The surface covered by the antibody was a shallow, mostly polar patch where helices met loops. The target was a chemoreceptor zinc-binding domain-containing protein from Thiomonas. One side of the patch ran from Ser24, at a helix end, through the loop residues Ser25, Ala26, Cys27 and Ala28. The other side held Gln87, Asp89, Gln91, Lys92 and Leu95. It therefore offered exposed backbone, one acidic and one basic side chain, and little grease. Everything reported here, structures and outcomes alike, was computed by a structural model; the effects are likely, but none has been verified by measurement.

Target sequence: MTLNFFTATKAHKAWKQRLHDCVSSACATLDPDAIALDNRCDLGKWLYGVQASRPALSADTRKLFTRLLDQHAEFHRAAAHVARQAQSDRQKEALQQLQGGDYARISNQVIGTLGELYLKRGEFGME

Starting antibody, heavy-chain and light-chain variable domains: VH: EVQLVESGGGLVQPGGSLRLSCAASGFTVDDFFMSWVRQAPGKGLEWVSLINIVGNTNYADSVKGRFIISRDNSKNTLYLQMNSLRAEDTAVYYCARKSGKDTLVVWGQGTTVTVSS VL: DIQLTQSPSFLSASVGDRVTITCRASQGIGNLLAWYQQKPGKAPKLLIYGASTLESGVPSRFSGSGSGTEFKLTISSLQPEDFATYYCQQYVLSPRFTFGQGTRLEIK

The predicted pose of the binder on its target:
């Protein structure tokens, strides 16, 4: 099972603009329940697929992988929370999450941990 | 109680100006998208303008360049400055609050603008 | 802009009848359509959004259906208080809304 780390990073970075457009313009097309699911995007599929295969990882890589799994789940919940706030007439609170709240924090953590794990990609059979 | 009350309508000559007010109670106007919708006599509803939570504005093509939507948070009031008025601008003007689901849920009672020689 | 065309423009029906009003969009709008009721001298009232979801407090005799370019508002058992004009509205290009021309419903 392979992951394109650069495509996954780009896809997750793009969520900020999607959520900002929801908060600042129109949010009716977003489904927060679907957004909350961390197992439907390419990164989520890879994370759960690797977890199920139980590979022999170095201690450092296992720690990064577990961290990314947890952070990615929190990212999807935070993104869903922004969309729910915007759809519940709390658009200013939703904007605050994007600019400096929980969403902003976890988004940066996911991108950072994904970059660290990329440096360990050989342990997953990737070049 | 959430309420919107429009005022400032009246009779005005073509080419004239008029400012409509929409006083809000039960909520703060700058926390929501606010809109103006008009209805000409015997006709349907027409969207006019909207201001979002960060102050960005949008206008129908029929009023762009002549009408200015704004708000005064200290008075909790939405405004519509109407310039270069035409007979076609004759209507009842409603203010409305847009929901997070992009529908117009809270409406005022309307104020009547008549543009006539 | 997206044009919405309602049919019929005028409808007369008896209490207890099932009535249907159609709204047709000039291009696909998904399910981003709302229905409003307006009584004489009053502001519009939201009935349905998302093509088929009833707004809170709206009687269950009202229902909406459709997607894409054709939408219907149905009143399953017409009541005397349903005398009004009904408007559809698209919000796919929010904030640039458009409304249908309206359907006036009279009770016989």
């Amino acid at each position: 099972m392979t992951l394109n780390f650069f495509t996954a990073t780009k896809a997750h970075k793009a969520w900020k603009q999607r959520l900002h457009d929801c908060v600042s313009s129109a949010c009716a097309t977003l489904d927060p329940d679907a957004i909350a699911l961390d197992n439907r995007c390419d990164l989520g599929k890879w994370l759960y697929g690797v977890q199920a295969s139980r590979p022999a990882l170095s201690a450092d890589t296992r720690k990064l992988f577990t961290r990314l799994l947890d952070q990615h789940a929190e990212f999807h919940r935070a993104a869903a929370h922004v969309a729910r706030q915007a759809q519940s007439d709390r658009q200013k609170e939703a904007l605050q999450q994007l600019q400096g709240g929980d969403y902003a924090r976890i988004s940066n953590q996911v991108i950072g941990t994904l970059g660290e794990l990329y440096l360990k990609r050989g342990e997953f059979g990737m070049e | 109680e959430v309420q919107l009350v429009e005022s400032g309508g009246g009779l005005v000559q073509p080419g004239g100006s008029l400012r409509l007010s929409c006083a809000a109670s039960g909520f703060t106007v700058d926390d929501f998208f606010m809109s103006w919708v008009r209805q000409a006599p015997g006709k349907g509803l027409e969207w006019v303008s909207l201001i979002n939570i960060v102050g960005n504005t949008n206008y129908a093509d029929s009023v762009k360049g002549r009408f200015i939507i704004s708000r005064d948070n200290s008075k909790n009031t939405l405004y519509l400055q109407m310039n270069s008025l035409r007979a076609e601008d004759t209507a009842v003007y409603y203010c409305a609050r847009k929901s997070g689901k992009d529908t117009l849920v809270v409406w005022g009672q309307g104020t009547t603008v008549t543009v006539s020689s | 802009d997206i044009q919405l065309t309602q049919s019929p423009s005028f409808l007369s029906a008896s209490v207890g009848d099932r009535v249907t009003i159609t709204c047709r969009a000039s291009q696909g709008i998904g399910n981003l359509l709302a229905w409003y009721q307006q009584k004489p001298g009053k502001a519009p009232k939201l009935l349905i959004y998302g093509a088929s979801t009833l707004e809170s407090g709206v009687p269950s005799r009202f229902s909406g259906s459709g997607s894409g370019t054709e939408f219907k508002l149905t009143i399953s058992s017409l009541q005397p208080e349903d005398f009004a004009t009904y408007y559809c509205q698209q919000y796919v290009l929010s904030p640039r809304f458009t409304f249908g021309q309206g359907t006036r419903l009279e009770i016989k």

Antibody residues are numbered sequentially along each chain. In the starting complex, the heavy-chain supplied nearly all the contacts, and light-chain Tyr91 added one against target Ala28. Each edit below was made on the current lead, which at first was this starting design.

## Step 1: heavy-chain G100D

Swapping in G100D was predicted to give a weaker binder, so the starting design remained the current lead. Gly100 sat in CDR-H3, where its backbone hydrogen-bonded to target Asp89. The model gave no reliable placement for Asp100, so its new contacts are unknown. A plausible reason is that the edit set a negative charge beside the negative Asp89.

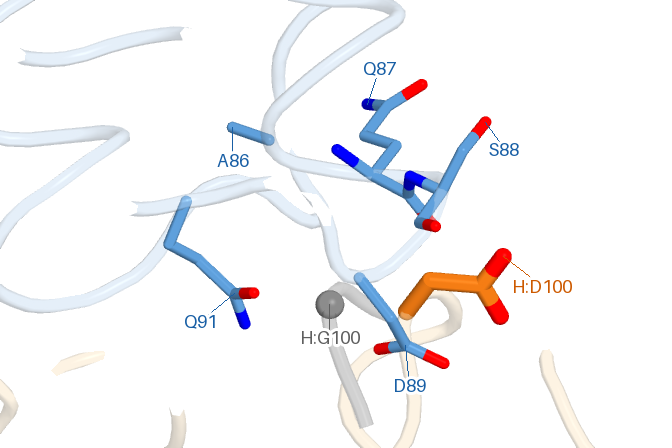
Heavy-chain G100D, laid onto the earlier design's pose, with the old side chain in gray, the new one in orange and target residues including Gln87, Asp89 and Gln91 in blue. Throughout, dashed lines are the polar contacts of just the one model drawn; a bond that most other predictions lack is treated as absent in the text.

## Step 2: heavy-chain D102Y

With the current lead as the baseline, D102Y was predicted to lower affinity for the target, and it was not kept. Asp102, also in CDR-H3, lay against target Ala26 and Ala28, and its side chain hydrogen-bonded to the backbone of Cys27 and Ala28. Tyr102 could not be placed with confidence. The likely cost was the small, charged carboxylate, which a bulky aromatic ring does not replace.

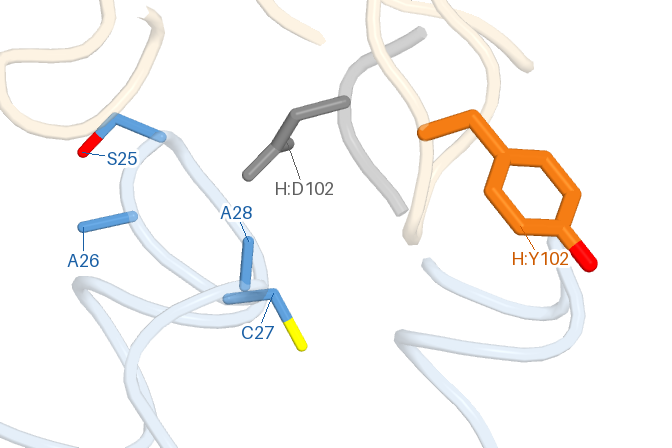
Heavy-chain D102Y beside target Ser25, Ala26, Cys27 and Ala28.

## Step 3: heavy-chain S99T

The S99T variant was built from the current lead. Toward the target, it was predicted to be the weaker binder, and the lead stood. Ser99, in CDR-H3, made only slight contact with target Asp89 and Gln91. Threonine keeps the hydroxyl and adds a methyl group, so the added bulk may have been unwelcome. No dependable pose was available to test that idea.

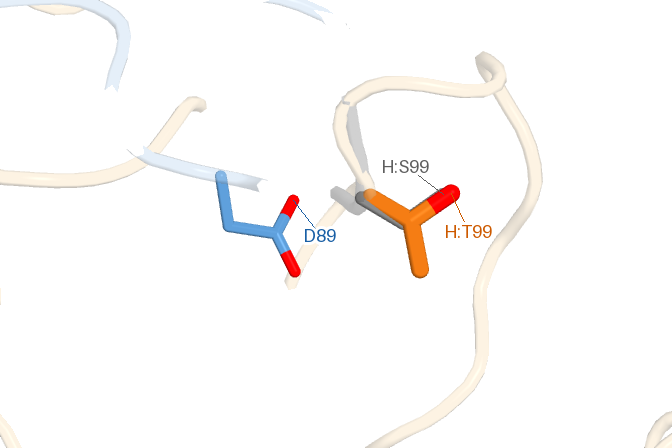
Heavy-chain S99T near target Asp89.

## Step 4: heavy-chain D31W

Following D31W, the binder was predicted to bind the target less tightly, and the edit was dropped. Asp31, in CDR-H1, lay at the edge of the contact with target Gln91 and Lys92. Tryptophan removed a negative charge from the neighborhood of the positive Lys92, which may explain the loss. Where the large ring would settle was left unresolved.

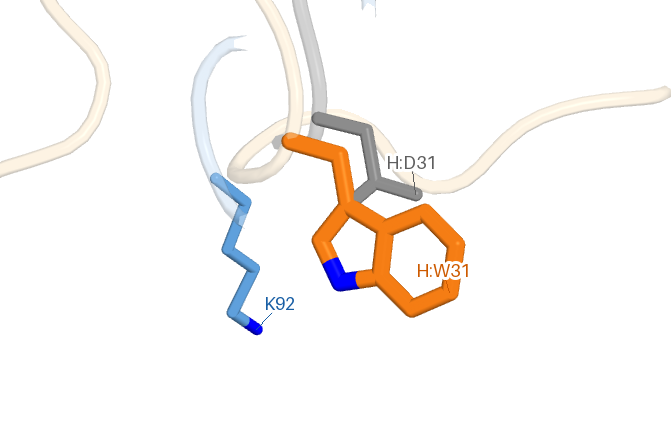
Heavy-chain D31W near target Lys92.

## Step 5: heavy-chain S99D

Swapping in S99D was predicted to produce a weaker binder, leaving the current lead unchanged. This was the same CDR-H3 position as in step 3, with its light contact to target Asp89 and Gln91. Aspartate is larger than serine and brought a negative charge toward Asp89, so repulsion probably added to any problem of size. The modelled pose was too uncertain to show which mattered more.

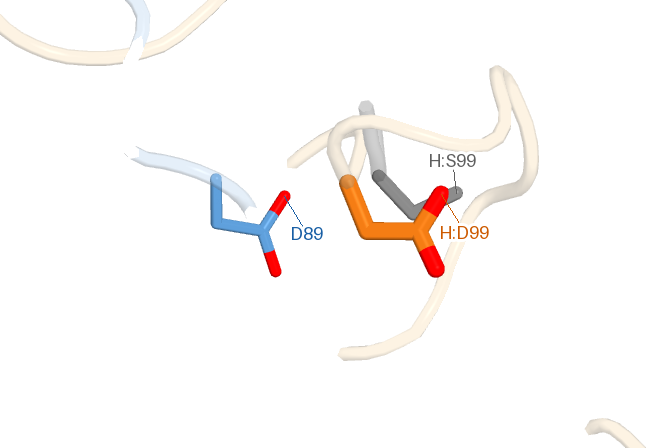
Heavy-chain S99D near target Asp89.

## Step 6: light-chain Y91V

Measured against the current lead, Y91V was predicted to lower affinity for the target, and Tyr91 was retained. This CDR-L3 residue was the light-chain's one listed contact, resting on target Ala28. Valine is much smaller and has no aromatic ring, so it probably covered less of that alanine. Its own contacts could not be assigned.

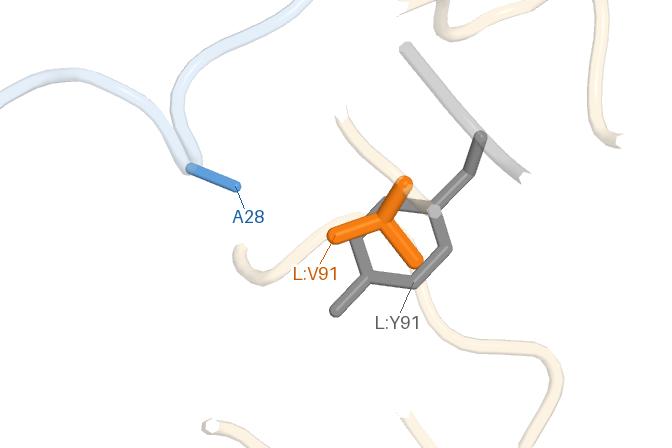
Light-chain Y91V beside target Ala28.

## Step 7: heavy-chain G100L

The G100L variant was again built from the current lead, and toward the target it was predicted to be the weaker binder. It was set aside. Gly100 offered target Asp89 a backbone hydrogen bond and had no side chain to accommodate. Leucine carries no charge, so repulsion cannot account for this result as it might for G100D. Added bulk at a tight, backbone-led contact is an inference that fits both edits, although neither had a trustworthy pose.

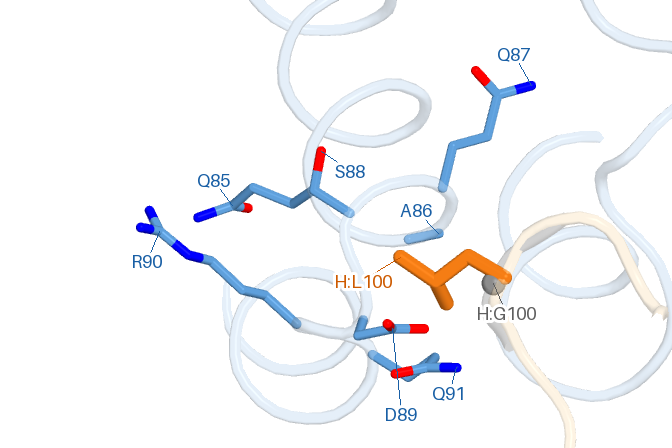
Heavy-chain G100L, laid onto the earlier design's pose, with target residues including Gln87, Asp89 and Gln91.

## Step 8: heavy-chain S99Y

Following S99Y, the binder was expected to bind the target less tightly, and Ser99 stayed in the lead. The serine had touched target Asp89 and Gln91 only lightly. Tyrosine was the largest replacement tried here, and it brought no charge. Together with S99T and S99D, it suggests that this part of CDR-H3 had little room for a bigger side chain, though no confident structure confirmed it.

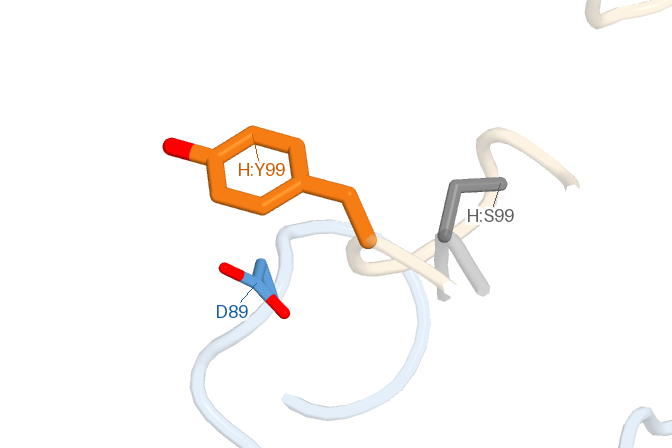
Heavy-chain S99Y near target Asp89.

## Step 9: heavy-chain K101H

Swapping in K101H was predicted to yield a weaker binder, and the lead was unchanged. Lys101, in CDR-H3, made marginal contact with target Ala28 and Gln87. Histidine is shorter and usually carries less positive charge, so it may have lost reach, charge or both. The slight starting contacts do not settle the matter, and the new ones were not resolved.

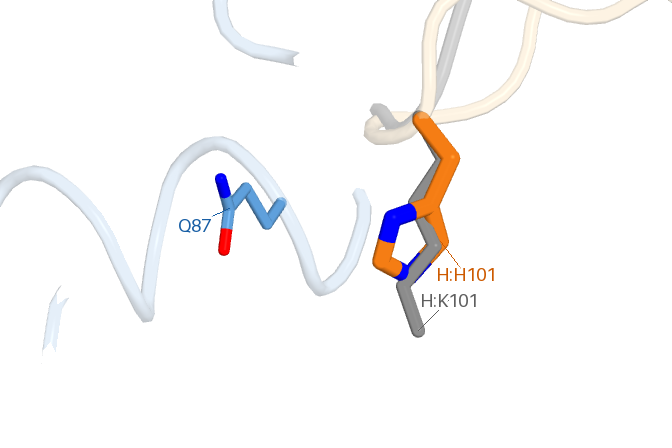
Heavy-chain K101H near target Gln87.

## Step 10: heavy-chain K101Q

Relative to the current lead, K101Q was predicted to lower affinity for the target, so Lys101 was kept. Its contacts with target Ala28 and Gln87 were the same slight ones as in step 9. Glutamine is polar but neutral and somewhat shorter than lysine. Loss of reach and positive charge would fit both K101H and K101Q, but the model gave no firm pose for either.

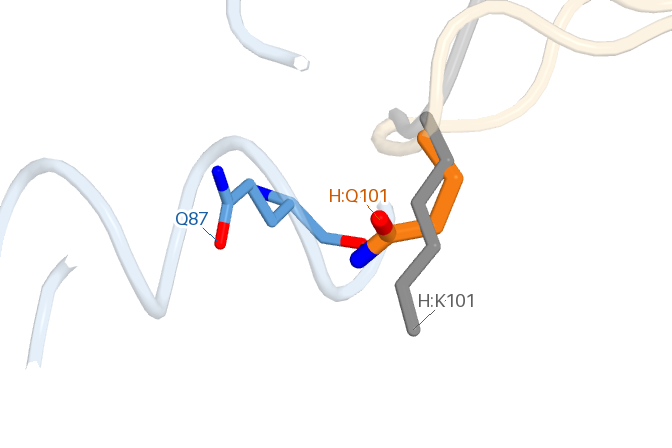
Heavy-chain K101Q near target Gln87.

## Step 11: heavy-chain I53M

The I53M variant was built from the current lead, and toward the target it was predicted to be the stronger binder. It became the new lead. Ile53, in CDR-H2, had rested on target Gln91 and Lys92. Met53 kept both contacts and added Val23 and Leu95, while heavy-chain Phe33 gained contact with Gln91. Methionine's longer, flexible, greasy side chain probably reached the hydrophobic pair more easily.

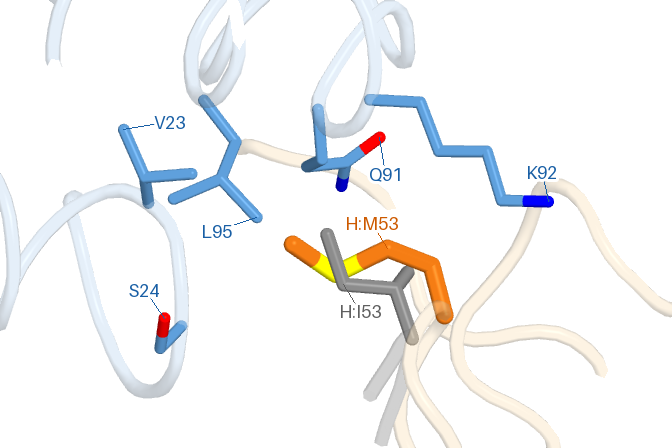
Heavy-chain I53M among target Val23, Ser24, Gln91, Lys92 and Leu95.

## Step 12: heavy-chain F33L

Following F33L, the binder was predicted to bind the target more tightly, and this edit joined I53M in the lead. Phe33, in CDR-H1, had covered target Ser24, Ser25 and Gln91; Leu33 kept only the two serines. Elsewhere, heavy-chain Asp30 lost its salt bridge with Lys92 and Met53 lost contact with that lysine. In return, Asp31 met Lys92, Asn52 met Ser24, and the Lys101 side chain hydrogen-bonded to the backbone of Gln87. The smaller leucine may have let the neighboring residues resettle, an inference from this mixed exchange.

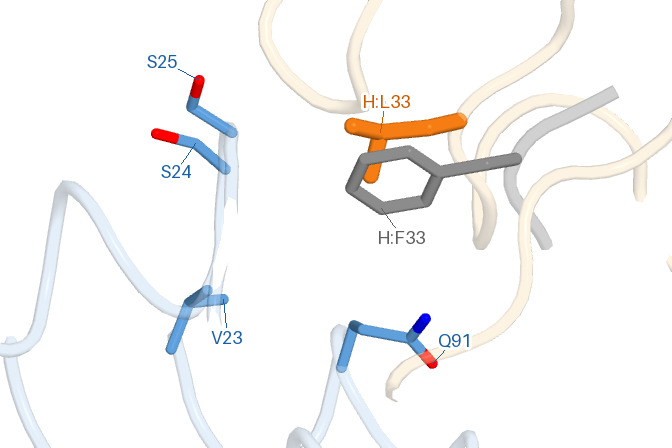
Heavy-chain F33L beside target Val23, Ser24, Ser25 and Gln91.

## Step 13: heavy-chain V54E

Swapping in V54E was predicted to give a stronger binder, and the lead now carried I53M, F33L and V54E. Val54, in CDR-H2, had only grazed target Leu95. Glu54 hydrogen-bonded to His20 and Ser24 and also lay against His20 and Leu95, while Leu33 gave up its contact with Ser24. A longer, charged side chain probably suited these polar partners better than short, greasy valine.

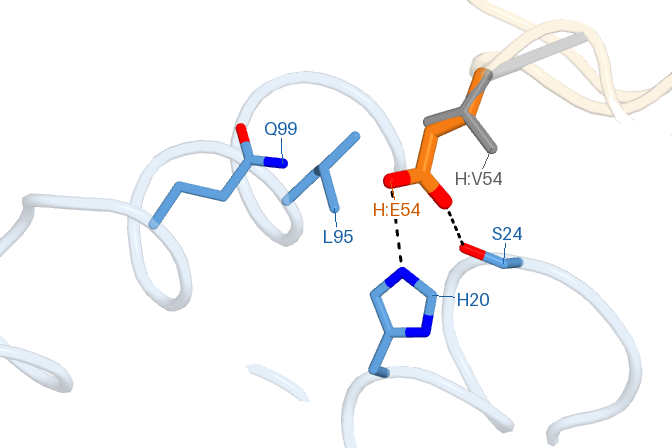
Heavy-chain V54E among target His20, Ser24, Leu95 and Gln99.

## Step 14: heavy-chain D102V

With the current lead as the baseline, D102V was predicted to lower affinity for the target by a large margin, and it was rejected. Asp102 now lay against target Ala26, Cys27 and Ala28, with its side chain still hydrogen-bonded to the backbone of Cys27 and Ala28. Valine cannot form side-chain hydrogen bonds. Losing them would fit this result and that of D102Y, although Val102 had no confident placement.

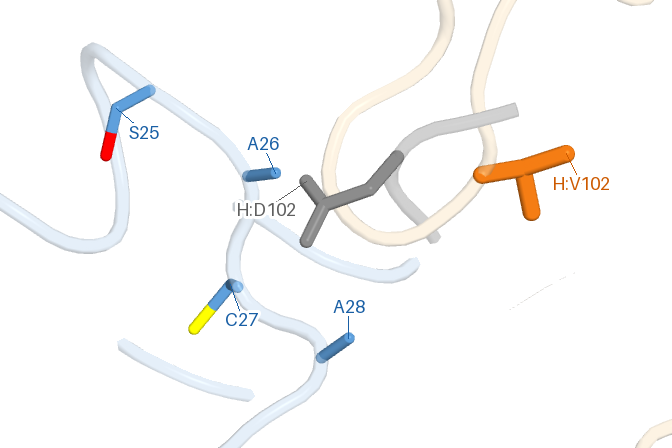
Heavy-chain D102V beside target Ser25, Ala26, Cys27 and Ala28.

## Step 15: heavy-chain R97Y

The R97Y variant was built from the current lead, and toward the target it was predicted to be much the weaker binder. The lead was kept. Arg97, at the start of CDR-H3, had only a faint contact with target Asp89. Tyrosine removed a positive charge near that acid, which may have contributed, but so slight a contact does not explain so large a loss. The modelled pose offered no further help.

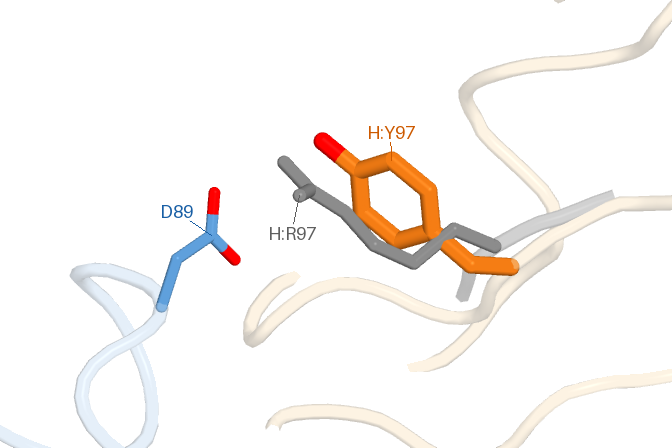
Heavy-chain R97Y near target Asp89.

## The best design and what the target favored

The best design was the lead from step 13, carrying heavy-chain I53M, F33L and V54E. It was predicted to bind far better than the starting antibody, through an interface modelled with moderate confidence.

Final heavy-chain and light-chain variable domains: VH: EVQLVESGGGLVQPGGSLRLSCAASGFTVDDFLMSWVRQAPGKGLEWVSLINMEGNTNYADSVKGRFIISRDNSKNTLYLQMNSLRAEDTAVYYCARKSGKDTLVVWGQGTTVTVSS VL: DIQLTQSPSFLSASVGDRVTITCRASQGIGNLLAWYQQKPGKAPKLLIYGASTLESGVPSRFSGSGSGTEFKLTISSLQPEDFATYYCQQYVLSPRFTFGQGTRLEIK

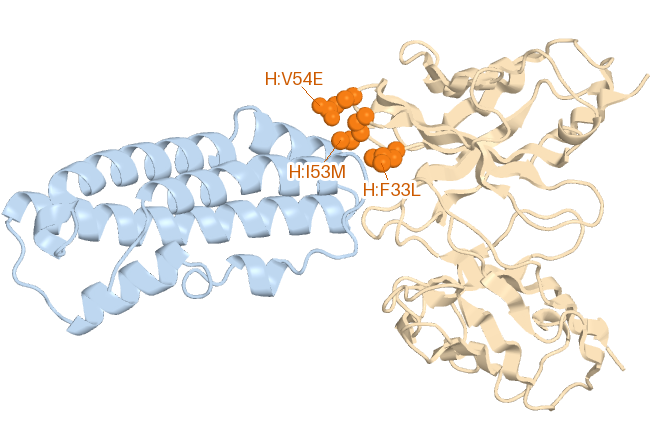
The whole final complex, with the target in pale blue, the antibody in pale orange and the side chains that differ from the start as orange spheres.

The predictions favored a heavy-chain-led interface. In CDR-H2, position 53 favored a long, flexible, greasy side chain near target Val23 and Leu95, and position 54 favored an acid that could meet His20 and Ser24. At position 33, leucine was preferred to phenylalanine, though the accompanying shifts blur the reason. Asp31 was best left acidic: in the final model it formed a salt bridge with Lys92.

CDR-H3 tolerated none of the changes tried. Position 102 favored aspartate, whose side chain could hydrogen-bond to the Cys27 and Ala28 backbone. Position 100 favored glycine, and position 99 small serine. Lysine was preferred at 101 and arginine at 97, for reasons less certain. On the light-chain, Tyr91 was a better partner for Ala28 than valine.

The main things to avoid, as far as these predictions go, are added bulk at positions 99 and 100, extra negative charge beside Asp89, and loss of the carboxylate at 102.